# Redesigning a minibinder against a general stress protein

The target is the general stress protein FMN-binding split barrel domain-containing protein from Candidatus Aminicenantes.

Target sequence: MKKSCLDLIASCPDVVLTTIGDDGVPQARVMFNLRGPRYPQLQEYLRPLDGTFRYYLDTKTSSSKIRDVRSRPQASLLFCRPEIYFSLMLAGDLAVDEDPVLRRELWRPGWETYYPAGPEDPDYTILRFDSRYGRGWNGSVNYFFDLREKR

Starting binder: NENEVEIVFELREEGGRVYYIFRFVFWYGDAKVELEVIYSRPADGESEESEEEFEERILRELVEILREYGGEEIARRAREELEEILRSR

Predicted structure:
Amino acid sequence: MKKSCLDLIASCPDVVLTTIGDDGVPQARVMFNLRGPRYPQLQEYLRPLDGTFRYYLDTKTSSSKIRDVRSRPQASLLFCRPEIYFSLMLAGDLAVDEDPVLRRELWRPGWETYYPAGPEDPDYTILRFDSRYGRGWNGSVNYFFDLREKR
Amino acid sequence: NENEVEIVFELREEGGRVYYIFRFVFWYGDAKVELEVIYSRPADGESEESEEEFEERILRELVEILREYGGEEIARRAREELEEILRSR
Repeated sequence: MKKSCLDLIASCPDVVLTTIGDDGVPQARVMFNLRGPRYPQLQEYLRPLDGTFRYYLDTKTSSSKIRDVRSRPQASLLFCRPEIYFSLMLAGDLAVDEDPVLRRELWRPGWETYYPAGPEDPDYTILRFDSRYGRGWNGSVNYFFDLREKR
Repeated sequence: NENEVEIVFELREEGGRVYYIFRFVFWYGDAKVELEVIYSRPADGESEESEEEFEERILRELVEILREYGGEEIARRAREELEEILRSR
């Protein structure tokens, strides 16, 4: 289960992030998947986190999603490959990550298009997503795993 | 390693089809896992597979699913119970 979900995540170039807006209405948008096929160095660098389902996202500091996160940290990530009927929603919490070393390590060449001042751009922010549970469907199995409960 | 698996089976007939509904609950490391798998066949028995062939196929598929999601020991324990469930109905 976790292996097939990790394979799905690694195969998706994009992820849908949903946050809670000002009026309580879910706000969704497409984000680059830093664990996806576009970023093989990040896949390797972040591989030690596979079992935790912790994920990072780059975003503009000025974006409305930063306001959403600071007001209500609950969020979800949706990874999907509709052509094979495989989807995974991770539910959890977002936070602004304050580690300057991580911020630099996650920076990718070409991001100057979005963050013109480079890795030190004040509009460059890393969000950390910590999963509480996941659920999805793979075309035949409805699956759910709960990371909150321990034995 | 705690390798218990809870199996819930339901047989439901609807719209001319018989549905085999399986739910599995087990621990995999620190995660509580719940799976639901649904198969169906025509209620009138008109199909390319006999009922026996159908049930043998779904048993094999369920065991492979459980091996993938829960590992070898979960799959091994579940197989015996699944065989009894399918035989006894």

All structures and outcomes here are computed predictions that no experiment has checked.

## Step 1

Would a binder with p.Trp27Gln, p.Tyr28Gln and p.Gly29Trp bind less well than the starting design, our first reference?

Prediction: No, about as well, so the reference stays.

In the binder's second strand, Gln27 gives up tryptophan's packing against target residues Glu149 to Arg151, while Gln28 hydrogen-bonds to the backbone of target Met1 and Lys2. In the following loop, Trp29 rests on Lys2 but loses glycine's bond to Arg151. Gains and losses may cancel.

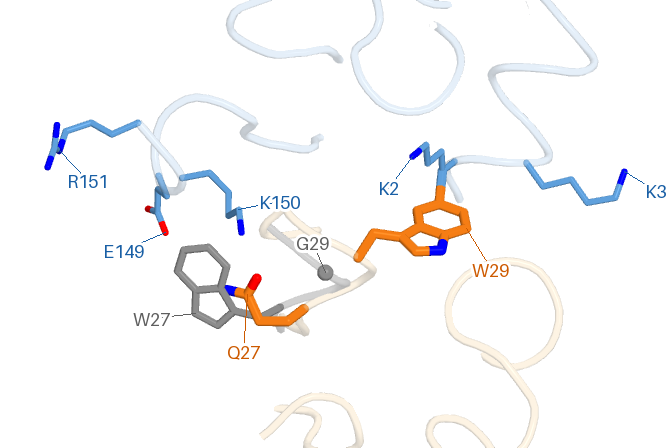
Binder changes p.Gly29Trp and p.Trp27Gln near target Lys2 and Glu149 to Arg151, with old side chains gray, new ones orange and target residues blue. Here and below, any dashes link polar atoms that lie close in one sampled model; a bond that most other predictions lack is treated as absent in the text.

## Step 2

Do p.Val33Lys, p.Ile38His and p.Tyr69Phe together favour or disfavour binding?

Prediction: They strongly disfavour it.

The variant has no reliable placement on the target. In the reference, binder Val33 and Tyr69 touch target Met1, Tyr69 hydrogen-bonds to target Asn138, and Ile38 grazes target Ser140. Putting a charge beside methionine or removing the tyrosine hydroxyl could hurt, but neither is tested alone.

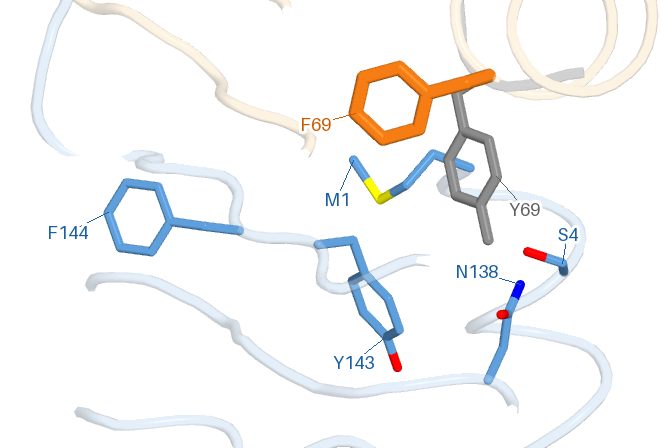
Binder change p.Tyr69Phe, overlaid on the reference pose, near target Met1, Ser4 and Asn138.

## Step 3

Is the p.Glu2Asp version a better binder than the reference?

Prediction: No, they are on par.

This loop residue near the binder's N-terminus forms a salt bridge with target Arg151. The shorter aspartate keeps both charge and bridge.

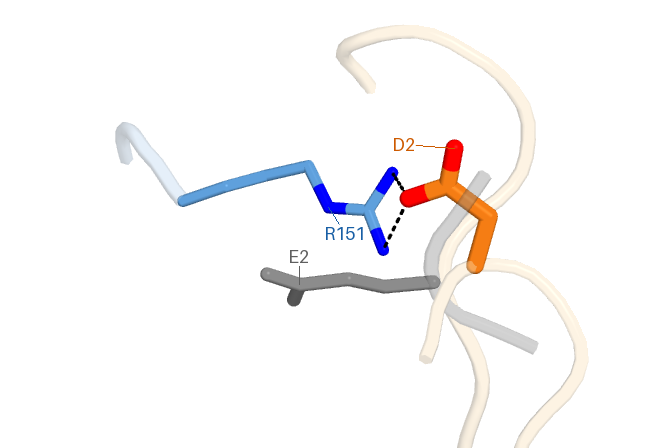
Binder change p.Glu2Asp beside target Arg151.

## Step 4

After p.Glu34Gln, does the binder attach better than before?

Prediction: No, about as before.

Position 34, in the binder's third strand, pairs backbone to backbone with target Phe144 and packs against it. Glutamine does both too, suggesting the negative charge is dispensable.

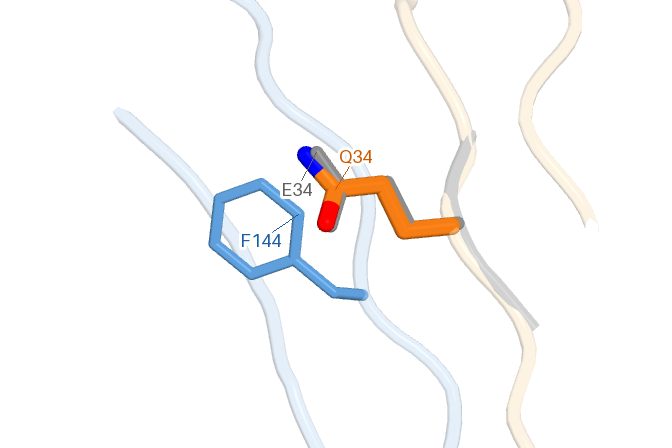
Binder change p.Glu34Gln beside target Phe144.

## Step 5

What happens to binding if we go with p.Glu34Tyr?

Prediction: It improves, and this becomes the reference.

Binder Tyr34 keeps the same backbone bond and packing with target Phe144, so the contacts alone don't explain the gain. An aromatic ring plausibly covers phenylalanine better than glutamate or glutamine can.

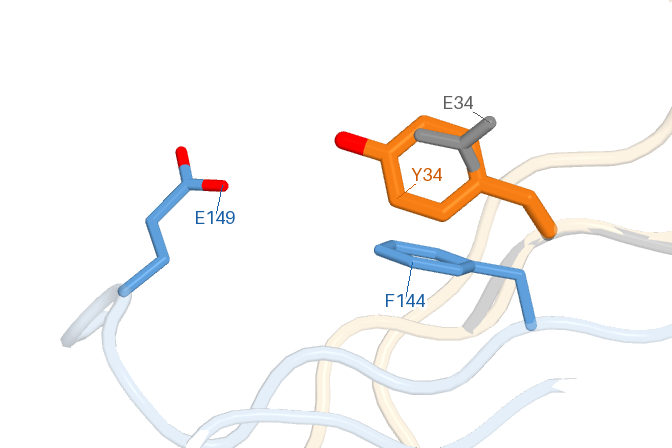
Binder change p.Glu34Tyr with target Phe144 and Glu149.

## Step 6

Would adding p.Glu2Asp, p.Ala31Leu and p.Glu46Ser weaken binding?

Prediction: No, it stays about level, and the reference stands.

At the start of the binder's third strand, Leu31 reaches target Phe145 and Leu147, which alanine only brushes. Binder Asp2 adds a salt bridge to target Arg151, while loop position 46 has no lasting contact either way. The extra contacts bring no clear benefit.

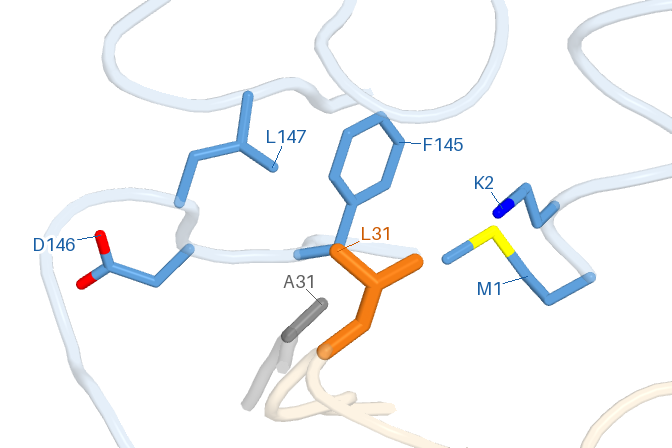
Binder change p.Ala31Leu near target Phe145 and Leu147.

## Step 7

With Tyr34 now in the binder, does p.Glu2Asp alone favour or disfavour binding?

Prediction: It does neither.

Binder Glu2 makes a backbone hydrogen bond to target Arg151, whereas Asp2 holds no stable contact this time. That link apparently contributes little.

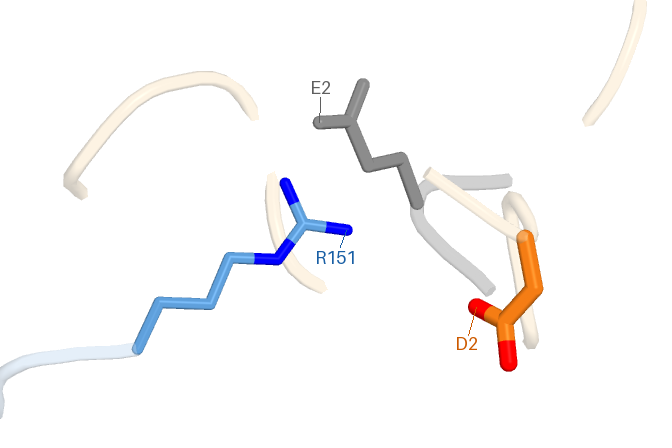
Binder change p.Glu2Asp and target Arg151.

## Step 8

Does p.Leu35Val make a better binder than the reference?

Prediction: No, a poorer one.

From the third strand, binder Leu35 packs against target Val141 and Tyr143. Valine, one carbon shorter, only skims Val141 and Asn142. This hydrophobic patch seems to need leucine's reach.

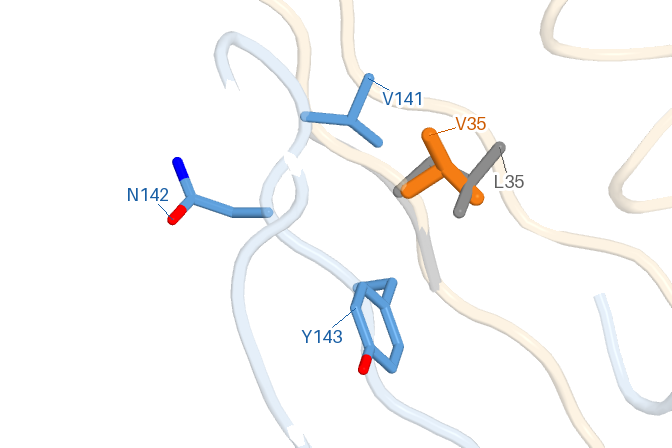
Binder change p.Leu35Val facing target Val141, Asn142 and Tyr143.

## Step 9

After p.Tyr28Phe, does the binder hold the target better?

Prediction: No, about as before.

Binder Tyr28 leans on target Lys2. Phenylalanine, lacking the hydroxyl, loses that contact at no evident cost, so it is probably a minor one.

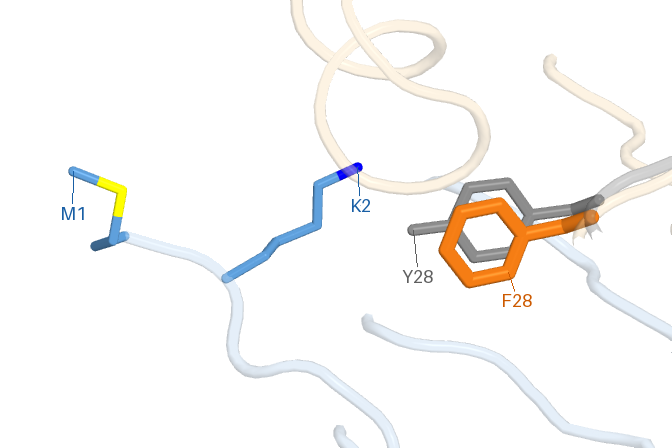
Binder change p.Tyr28Phe near target Met1 and Lys2.

## Step 10

What does p.Lys32Tyr do to binding?

Prediction: Binding gets weaker.

Binder Lys32, in the third strand, pairs with the backbone of target Asp146 and forms a salt bridge with target Glu149. Tyrosine keeps the pairing and lies against Asp146, but the bridge is gone. A positive charge likely suits these acidic neighbours better.

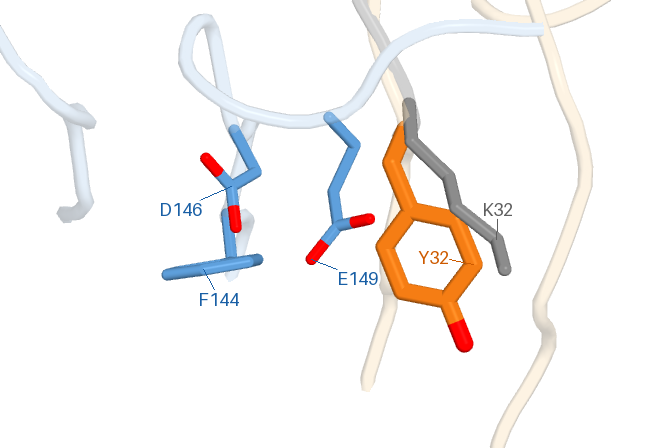
Binder change p.Lys32Tyr near target Asp146 and Glu149.

## Step 11

Would a variant with p.Gly29Asp, p.Ala31Leu and p.Arg89Lys bind less well than the reference?

Prediction: No, it would bind better, and all three changes carry forward.

Binder Gly29 hardly meets the target, but Asp29 forms a salt bridge and a backbone hydrogen bond with target Lys2. Leu31 packs against Lys2 and target Phe145, while the binder's last residue makes no lasting contact. Elsewhere, binder Tyr34 gains a hydrogen bond to target Glu149, and Lys32 loses its backbone pairing.

Since Leu31 brought no clear gain in step 6, Asp29 is a tempting explanation, but no variant isolates it.

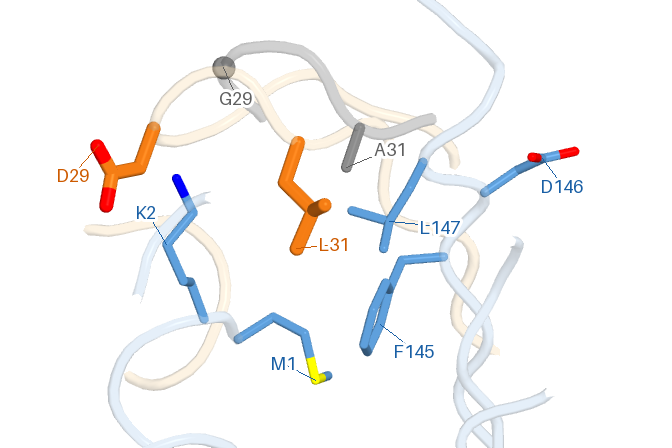
Binder changes p.Ala31Leu and p.Gly29Asp near target Lys2, Phe145 and Leu147.

## Step 12

Does p.Leu35His favour or disfavour binding?

Prediction: It disfavours binding heavily.

Binder Leu35 sits against target Val141 and Tyr143, and with histidine no dependable pose emerges. A rigid, polar ring is probably a poor match for that greasy surface.

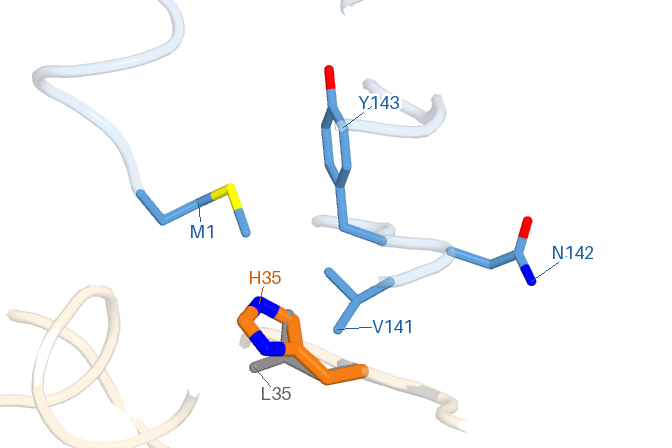
Binder change p.Leu35His with target Val141 and Tyr143.

## Step 13

Is the p.Glu68Gln version the better binder?

Prediction: No, it is on par with the reference.

Position 68, on the binder's helix, only grazes target Met1 and Ser4, and glutamine adds a faint touch on target Asn138. Charge seems unimportant at this edge.

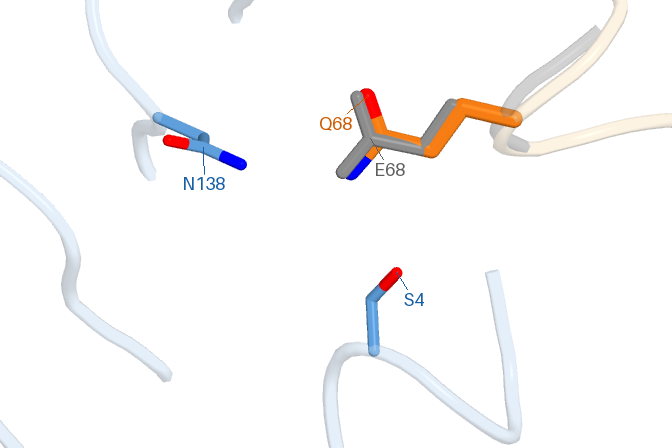
Binder change p.Glu68Gln near target Ser4 and Asn138.

## Step 14

After p.Tyr28Asp, does the binder attach better?

Prediction: Yes, it does, making this the new reference.

Binder Tyr28 by now scarcely reaches target Met1, whereas Asp28 hydrogen-bonds to the backbone of Met1 and Lys2. The loop's contacts shift too: binder Asp30 gains a salt bridge to Lys2, and Asp29 trades its backbone bond to Lys2 for one to target Arg151.

Gln28 made similar bonds in step 1 without a net gain, though amid other changes. Aspartate's charge may matter beside the target's positive N-terminal end.

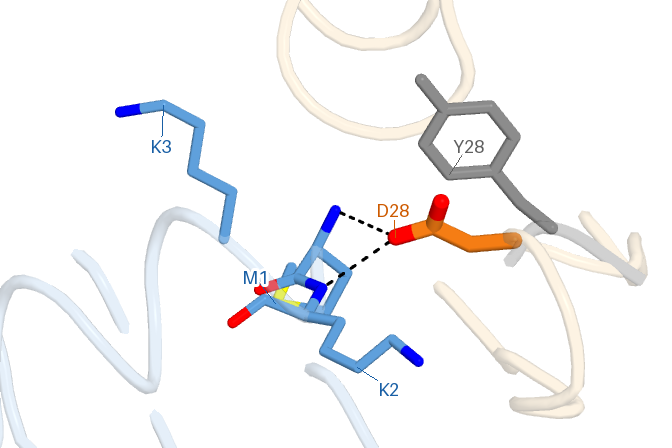
Binder change p.Tyr28Asp near target Met1, Lys2 and Lys3.

## Step 15

What happens to binding with p.Val37Asn?

Prediction: It weakens.

Both side chains touch target Val141 from the binder's third strand, so the difference is presumably chemical. Asparagine sets a polar amide against a hydrophobic partner, and it favours strands less than valine does.

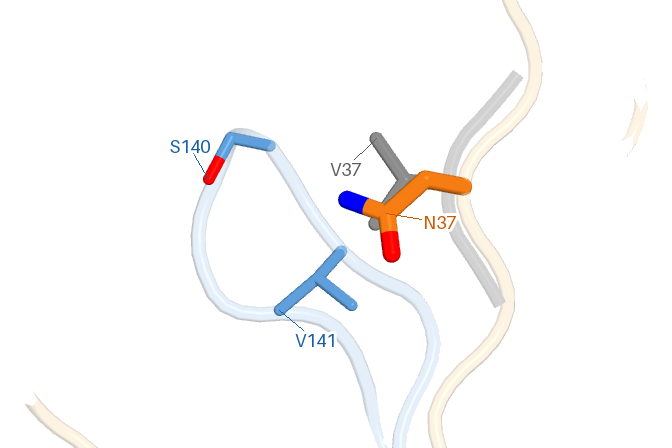
Binder change p.Val37Asn beside target Ser140 and Val141.

## Step 16

Would the p.Leu35Gln variant bind less well than the reference?

Prediction: Yes, far less well.

Binder Gln35 still meets target Val141 but loses Tyr143, and binder Lys32 stops packing against target Glu149. Alongside valine and histidine, this suggests position 35 needs both length and hydrophobicity.

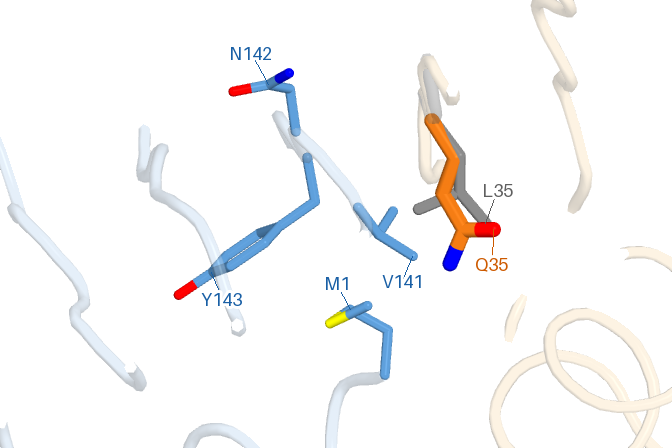
Binder change p.Leu35Gln facing target Val141 and Tyr143.

## Step 17

Do p.Asp29Glu, p.Glu36Gln and p.Val37Lys together favour or disfavour binding?

Prediction: They sharply disfavour it.

No trustworthy complex emerges. In the reference, binder Asp29 forms a salt bridge with target Lys2, Glu36 pairs with the backbone of target Asn142, and Val37 covers target Val141. Lysine against that valine is a plausible culprit, echoing step 15, but the effects cannot be separated.

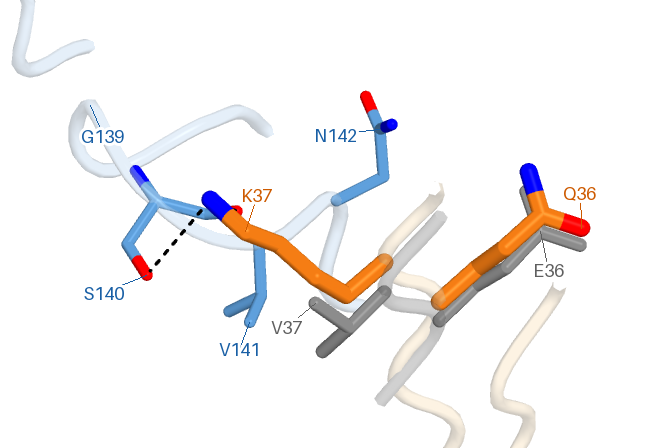
Binder changes p.Val37Lys and p.Glu36Gln near target Ser140, Val141 and Asn142.

## What the target wants from a binder

The best design comes from step 14 and carries p.Tyr28Asp, p.Gly29Asp, p.Ala31Leu, p.Glu34Tyr and p.Arg89Lys. It is predicted to bind far better than the starting design, with a confidently modelled interface.

Final binder: NENEVEIVFELREEGGRVYYIFRFVFWDDDLKVYLEVIYSRPADGESEESEEEFEERILRELVEILREYGGEEIARRAREELEEILRSK

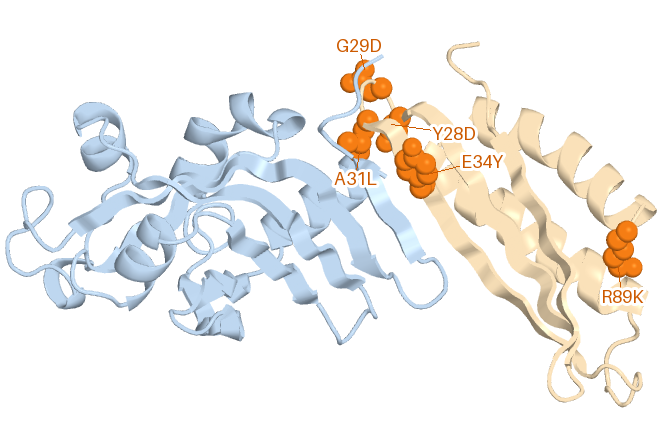
The final complex, with the target pale blue, the binder pale orange and side chains that differ from the start as orange spheres.

The predictions favour a binder strand that pairs with the target's, through positions 34 and 36 opposite target Phe144 and Asn142. Along it, they favour aromatic Tyr34 against Phe144, Leu35 across target Val141 and Tyr143, hydrophobic Val37 against Val141, and positive Lys32 near target Glu149.

Around target Met1 and Lys2, they favour an acidic turn of binder Asp28, Asp29 and Asp30, though only Asp28 is tested alone. Binder Trp27, Leu31, Val33, Ile65 and Tyr69 supply further packing whose individual worth is unknown, while positions 2 and 68 tolerate the conservative swaps tried.

The predictions argue against shortening binder Leu35, removing the charge at 32 and, above all, placing polar side chains at 35 or 37.